# Design review: a nanobody against a bacterial DUF2188 protein

The starting design is a 124-residue nanobody that sits with its CDR3 loop along a strand of the target, a bacterial DUF2188 domain-containing protein, and its CDR2 loop beside a helix.

Target sequence: MTQRYYTLAVREDGVWAPQYGAYSRADVHEEMLDYAERHALKDLRIIVTGDGQAAIDAAIARLNAKRGAK

Starting design: QVQLQESGGGLVQAGGSLRLSCTVSGRTSSDYVLGWFRQAAGKGREFVAAMNWSGDRTYHTDSVKGRFTISKDSAKNTMYLQMNSLKPEDTAVYYCAHKDSGILTRDARRYDNWGQGTQVTVSS

In silico complex, binder last:
Amino acid sequence: MTQRYYTLAVREDGVWAPQYGAYSRADVHEEMLDYAERHALKDLRIIVTGDGQAAIDAAIARLNAKRGAK
Amino acid sequence: QVQLQESGGGLVQAGGSLRLSCTVSGRTSSDYVLGWFRQAAGKGREFVAAMNWSGDRTYHTDSVKGRFTISKDSAKNTMYLQMNSLKPEDTAVYYCAHKDSGILTRDARRYDNWGQGTQVTVSS
């Protein structure tokens, strides 16, 4: 049975990368607030996936695929 | 398969210092996380600190922040936990843990490989 997993994605130099994850949205939100001291909110995102690494990787790849579209 | 060996535990008086080591062997990816967890008698495993292997991001639990420092020696494939200003409540078995991705986490369930633990005992 797949549990929800919350991952903080951070955009630096135009590229989204996963930085922190937890099974608790509140835990990830606390980490995001720490990142907000150094990053604009538009460069911070909490993604929700199943807890498999492939699901997380796919979500990050999707975020990055949008940056080059015109 | 990844294997982990901890060392450096022992008995120390309150206020003292210890340095724990965790040596990683076996298959490694280009980036991974090593973490320290601890388990006091009768309690569950508690997150202490973690780093991704690039070493550019670290995370410490609030109760050890400022007292414990995580670091690495890339040539030796070894992570360290420098523990200063030790308190009796730091008494626990300390475990090294590994996960095959660079995403930091406090959740023990995300770590795939564990060492056998090293006892740290802080006397008052």

All structures are computed, and every outcome comes from comparing predicted interfaces rather than from measurement. Numbering runs sequentially along each chain, not by an antibody scheme, and residues are the binder's unless marked as the target's.

In CDR3, L104 pairs its backbone with those of target Q19 and G21, while neighbouring side chains meet target Y5, Y20, Y23 and D27. In CDR2, R57 reaches target E12, Q19 and Y35.

## CDR3 and the target's acidic helix

The first candidate makes the swaps R106→K and D107→E. R106 forms a salt bridge with target D27 and a hydrogen bond to target Y20; D107 rests against target Y23 and hydrogen-bonds to its backbone. The modelled interface improves greatly, and this becomes the working design. K106 keeps the bridge but not the hydrogen bond. E107 keeps the old contacts and adds target A22, though it lies near the like charge of target D27. Its longer reach may help, but neither swap is tested alone.

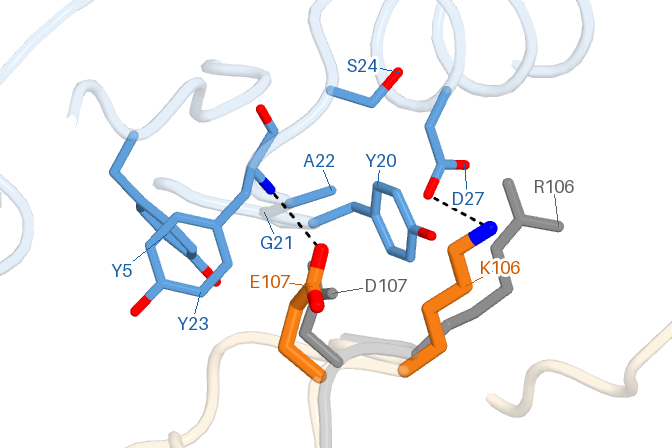
R106→K and D107→E near target Y20, A22, Y23 and D27, with old side chains gray, new ones orange and target residues blue. These views use one predicted model apiece and draw its polar contacts as dashes; some don't hold up in repeat predictions, and the text doesn't count them.

Next come K99→L and G102→P. K99 only grazes target Q53, and G102 has no lasting contact. Predicted binding is improved, and both swaps carry forward. Neither new residue holds the target, but S101 gains a hydrogen bond to target Q53. Since proline restricts the backbone, a better-positioned loop is a plausible cause.

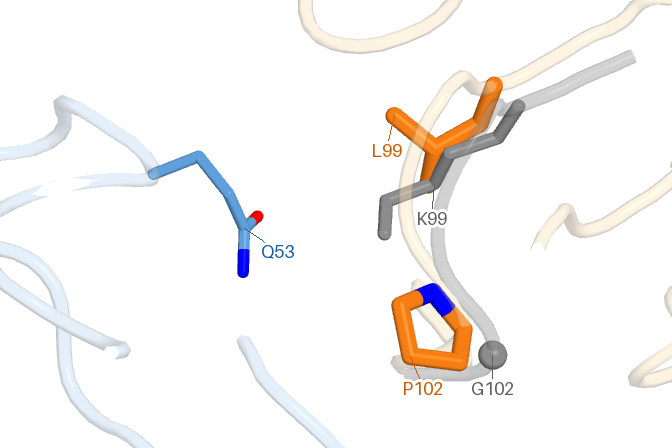
K99→L and G102→P, shown with target Q53.

The third candidate combines Y59→K, A108→E and R109→V. Y59 lies against target Y20 and E31, A108 has no steady partner, and R109 touches target Y23 and hydrogen-bonds to target Q3. It comes out ahead in the prediction and becomes the working design. K59 keeps the packing and adds a salt bridge to target E31, E108 stays free, and V109 retains only target Y23. R57 regains its bridge to target E12, and K106 shifts its packing from target D27 to Y20. A positive charge beside the acidic helix may contribute.

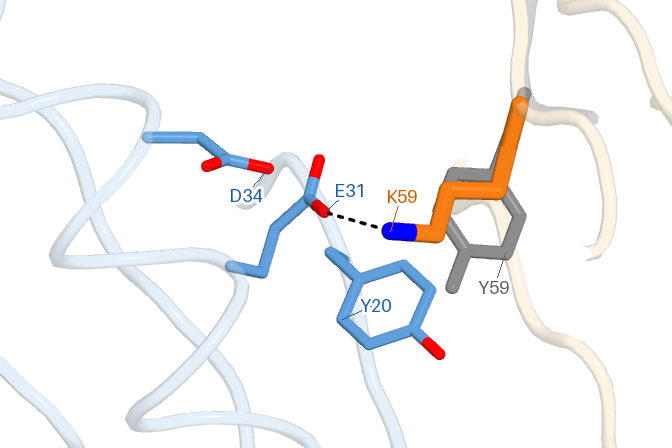
Y59→K beside target Y20, E31 and D34.

## The strand edge and its flanks

K59→E, I103→T and T105→D are tried together. K59 bridges to target E31, I103 leans on target P18 and Y20, and T105 hydrogen-bonds to target Y5 and the backbone of target G21. Predicted binding is sharply reduced, and the binder cannot be placed reliably. Repulsion between E59 and target E31 is one possible cause; added polarity along the strand is another.

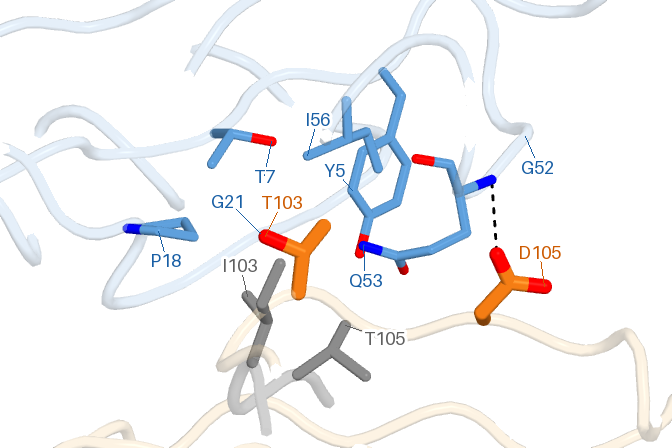
I103→T and T105→D near target Y5, P18 and G21.

The next pair is S101→A and I103→Y, changing the serine bonded to target Q53 and the isoleucine on target P18 and Y20. The modelled interface deteriorates badly. A101 merely brushes target Q53, while Y103 spreads further, onto target Y5, Q19, G21 and I56. Wider contact need not mean better fit: the ring may crowd the strand, or the lost hydrogen bond may matter.

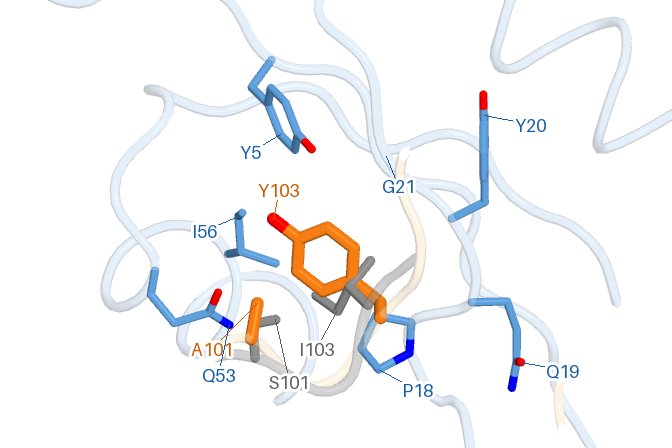
S101→A and I103→Y among target P18, Y20, Q53 and I56.

Another candidate carries R57→K, T105→V and E107→D. R57 bridges to target E12 and hydrogen-bonds to target Q19 and Y35; T105 bonds to target Y5 and G21; E107 covers target A22 and Y23. The set is expected to hurt severely, and no dependable pose emerges. Valine lacks threonine's hydroxyl and the other swaps shorten side chains, so lost polar contacts are a reasonable guess.

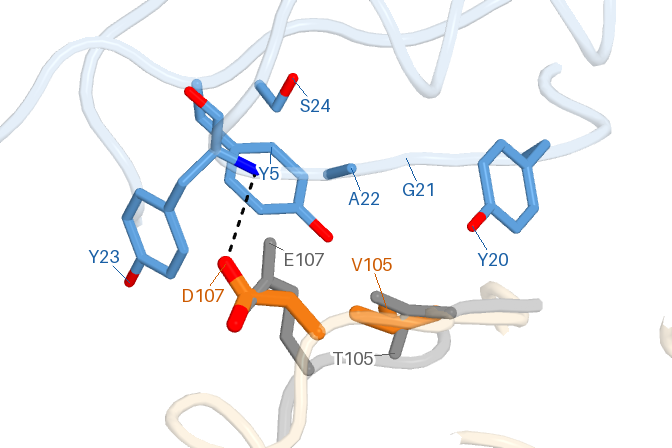
T105→V and E107→D alongside target Y5, G21, A22 and Y23.

R57→V, L104→S and K106→D follow. R57 and K106 bridge to target E12 and D27 respectively, and L104 pairs with the target strand. The candidate falls far behind in the prediction, with its placement uncertain. Removing both positive charges, and putting an acid near target D27, probably suits this acidic surface poorly.

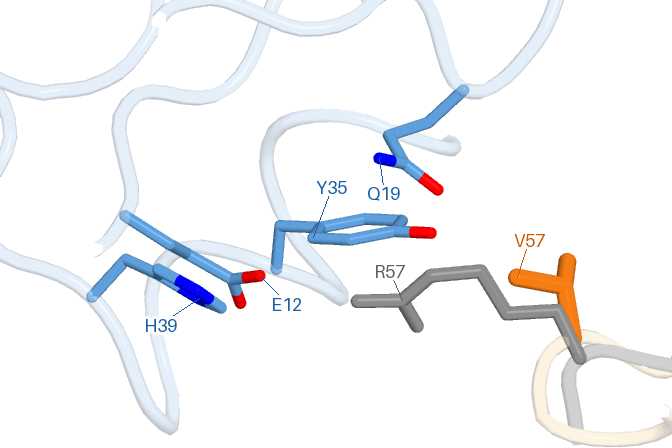
R57→V laid onto the working design's pose, near target E12, Q19 and Y35.

The eighth candidate has R57→K, S101→Y and K106→Y. R57 engages target E12, Q19 and Y35, S101 bonds to target Q53, and K106 meets target Y20 and D27. Predicted binding is reduced. K57 only touches target Q19. Y101 lies on target Q53, I56 and D57, hydrogen-bonding to the last, and Y106 trades the bridge to target D27 for a hydrogen bond. D100 gains a backbone bond to target Q53, but L104 loses its own to target Q19. The new contacts seem not to repay the lost charge and strand pairing.

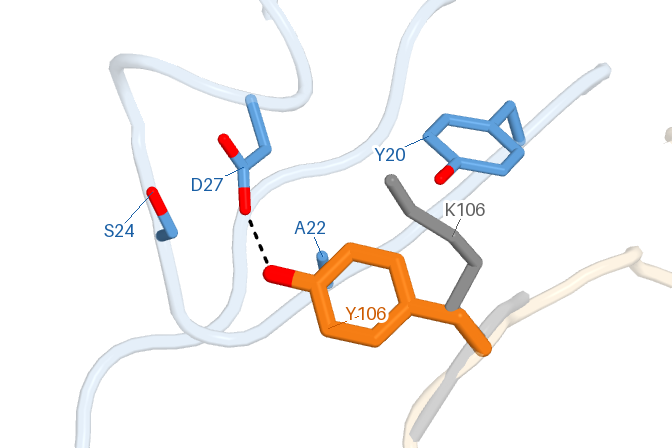
K106→Y beside target Y20, A22 and D27.

K59→L, T105→I and R110→T come next. K59 pairs with target E31, and T105 with target Y5 and G21. R110 lies against target Y5 and Y23, hydrogen-bonding to the former and to the backbone of target D51. The swaps are expected to reduce affinity greatly. No trustworthy pose results, perhaps because each swap gives up a polar interaction.

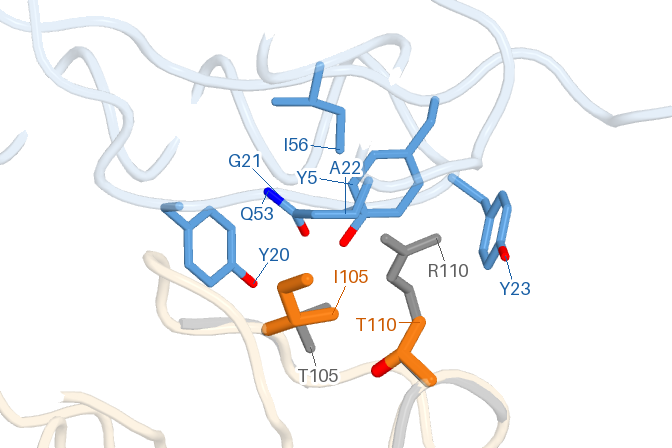
T105→I and R110→T laid onto the working design's pose, near target Y5, G21 and Y23.

S54→A and I103→V alter a serine with no steady contact and the isoleucine on target P18 and Y20. Predicted binding is essentially unchanged, and the working design stays as it is. A54 remains free and V103 touches the same residues, suggesting that a slightly smaller branched side chain suffices.

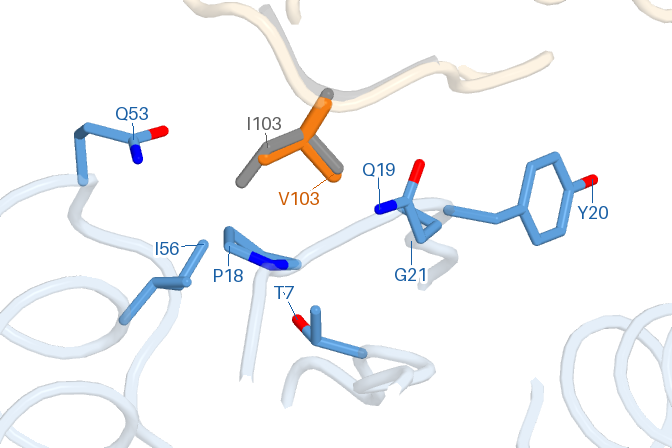
I103→V against target P18, Q19 and Y20.

## CDR2 and the CDR3 contacts around the target's tyrosines

R57→Y and K59→R change the CDR2 residues that bridge to target E12 and E31. The modelled interface deteriorates markedly. R59 keeps its bridge, but both it and K106 leave target Y20. Y57 retains only packing against target Q19. Loss of R57's polar network is a likely cause, though R59 may share the blame.

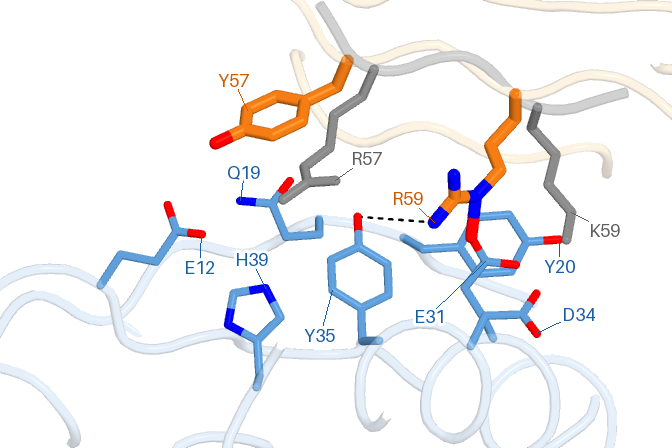
R57→Y and K59→R near target E12, Q19, Y20, E31 and Y35.

The next candidate pairs K59→Y with E107→I. K59 contacts target Y20 and E31, and E107 hydrogen-bonds to the backbone of target Y23. Predicted binding is greatly reduced, with no reliable docking. Tyrosine at 59 docks in the starting design, so suspicion leans toward isoleucine, whose side chain cannot hydrogen-bond.

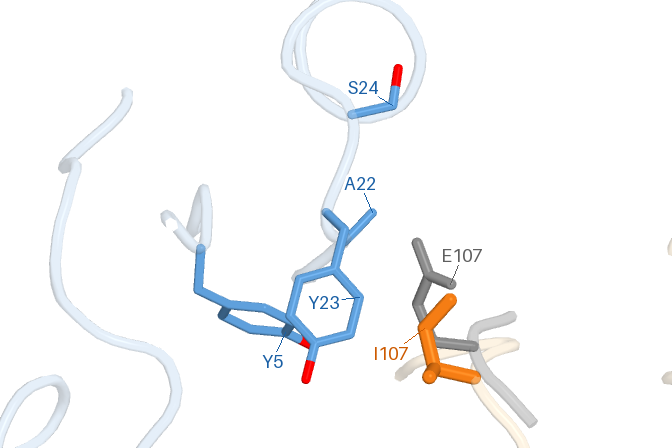
E107→I beside target A22, Y23 and S24.

I103→Y returns with R110→M. I103 sits on target P18 and Y20, while R110 spans target Y5, Y23 and D51. The pair comes out far behind in the prediction. Y103 extends to target Q19, Q53 and I56, and M110 touches target Y5 and D51 without hydrogen bonds. R57 also loses its bridge and K106 leaves target Y20, suggesting that the binder shifts.

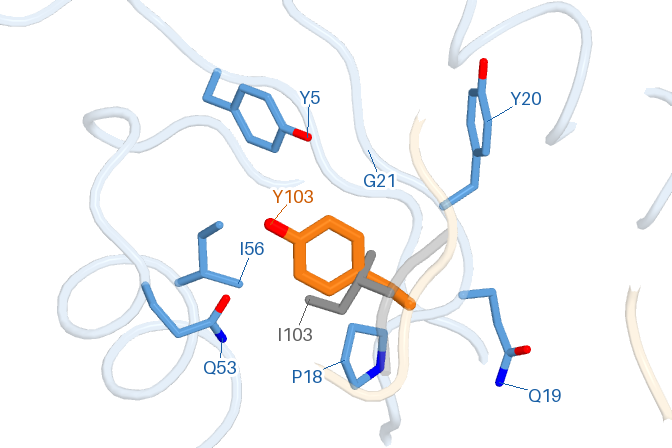
I103→Y among target P18, Q19, Y20, Q53 and I56.

I103→F and R110→G alter the same contacts, at target P18 and Y20 and around target Y5. They are expected to hurt badly, and the binding pose is unresolved. A ring at 103 may again be too bulky, while glycine removes the side chain at 110 entirely.

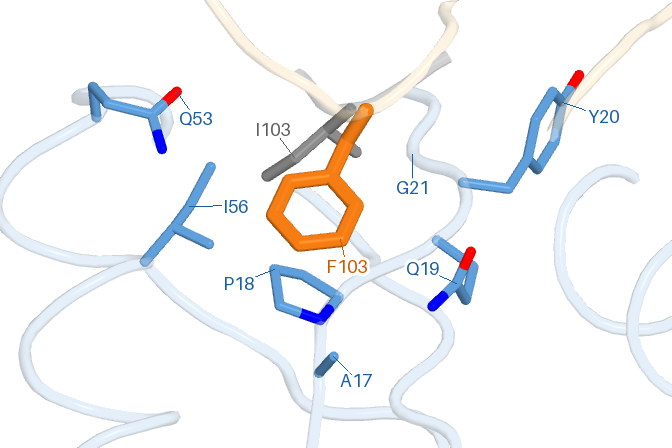
I103→F laid onto the working design's pose, near target P18, Y20 and I56.

K59→Y, E107→D and E108→L arrive together. K59 bridges to target E31, E107 touches target A22 and Y23, and E108 has no steady partner. The modelled interface deteriorates. Y59 packs without the bridge, D107 keeps target Y23 but loses target A22, and L108 stays free. R57 also loses its links to target E12 and Y35. Weaker charge pairing in CDR2 may explain the decline.

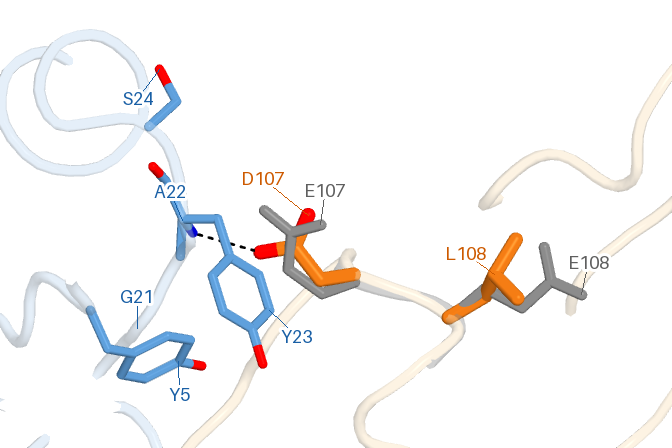
E107→D and E108→L, shown with target A22, Y23 and S24.

L104→W and E107→L replace the leucine backbone-paired with target Q19 and G21 and the glutamate bonded to target Y23. Predicted binding is steeply reduced, and no convincing complex forms. Tryptophan's bulk may disturb the strand pairing, and leucine cannot supply glutamate's hydrogen bond.

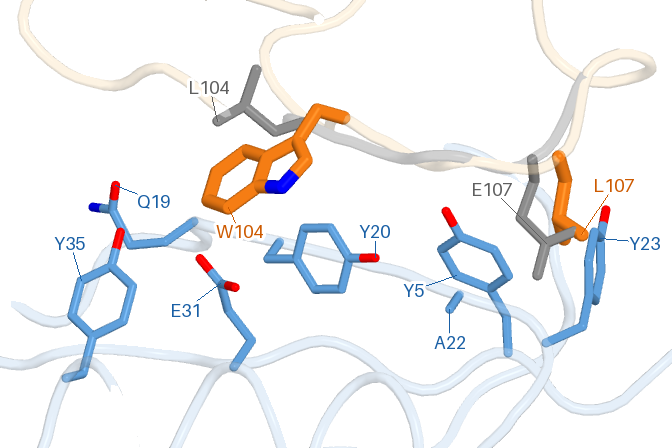
L104→W and E107→L laid onto the working design's pose, near target Q19, Y20, Y23 and Y35.

## The whole interface

The best design is the third candidate, carrying Y59→K, K99→L, G102→P, R106→K, D107→E, A108→E and R109→V. It comes out far ahead of the start in the prediction, with a confidently modelled interface.

Final design: QVQLQESGGGLVQAGGSLRLSCTVSGRTSSDYVLGWFRQAAGKGREFVAAMNWSGDRTKHTDSVKGRFTISKDSAKNTMYLQMNSLKPEDTAVYYCAHLDSPILTKEEVRYDNWGQGTQVTVSS

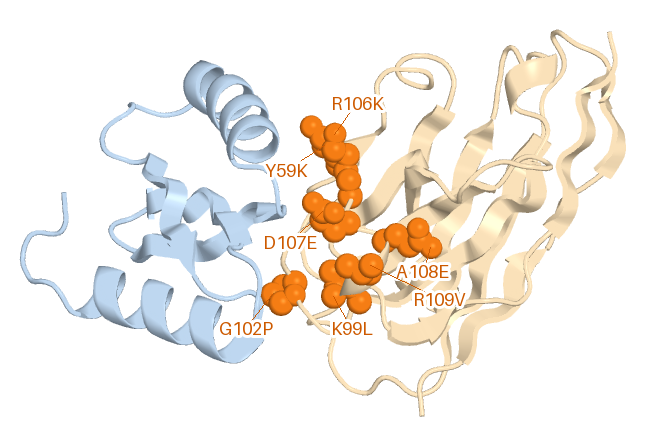
The final complex, with the target pale blue, the binder pale orange and side chains that differ from the start as orange spheres.

The predictions favor a binder that pairs L104's backbone with the target strand and surrounds it with positive charge: R57 for target E12, K59 for target E31 and K106 for target D27. They also favor isoleucine or valine at 103, hydroxyls at 101 and 105, glutamate at 107 against target A22 and Y23, and arginine at 110 beside target Y5 and D51.

They disfavor replacing R57 or R110, acids at 59 or 106, aromatic rings at 103, and nonpolar side chains at 105 or 107. Because every candidate combines swaps, each of these single-position preferences remains an inference.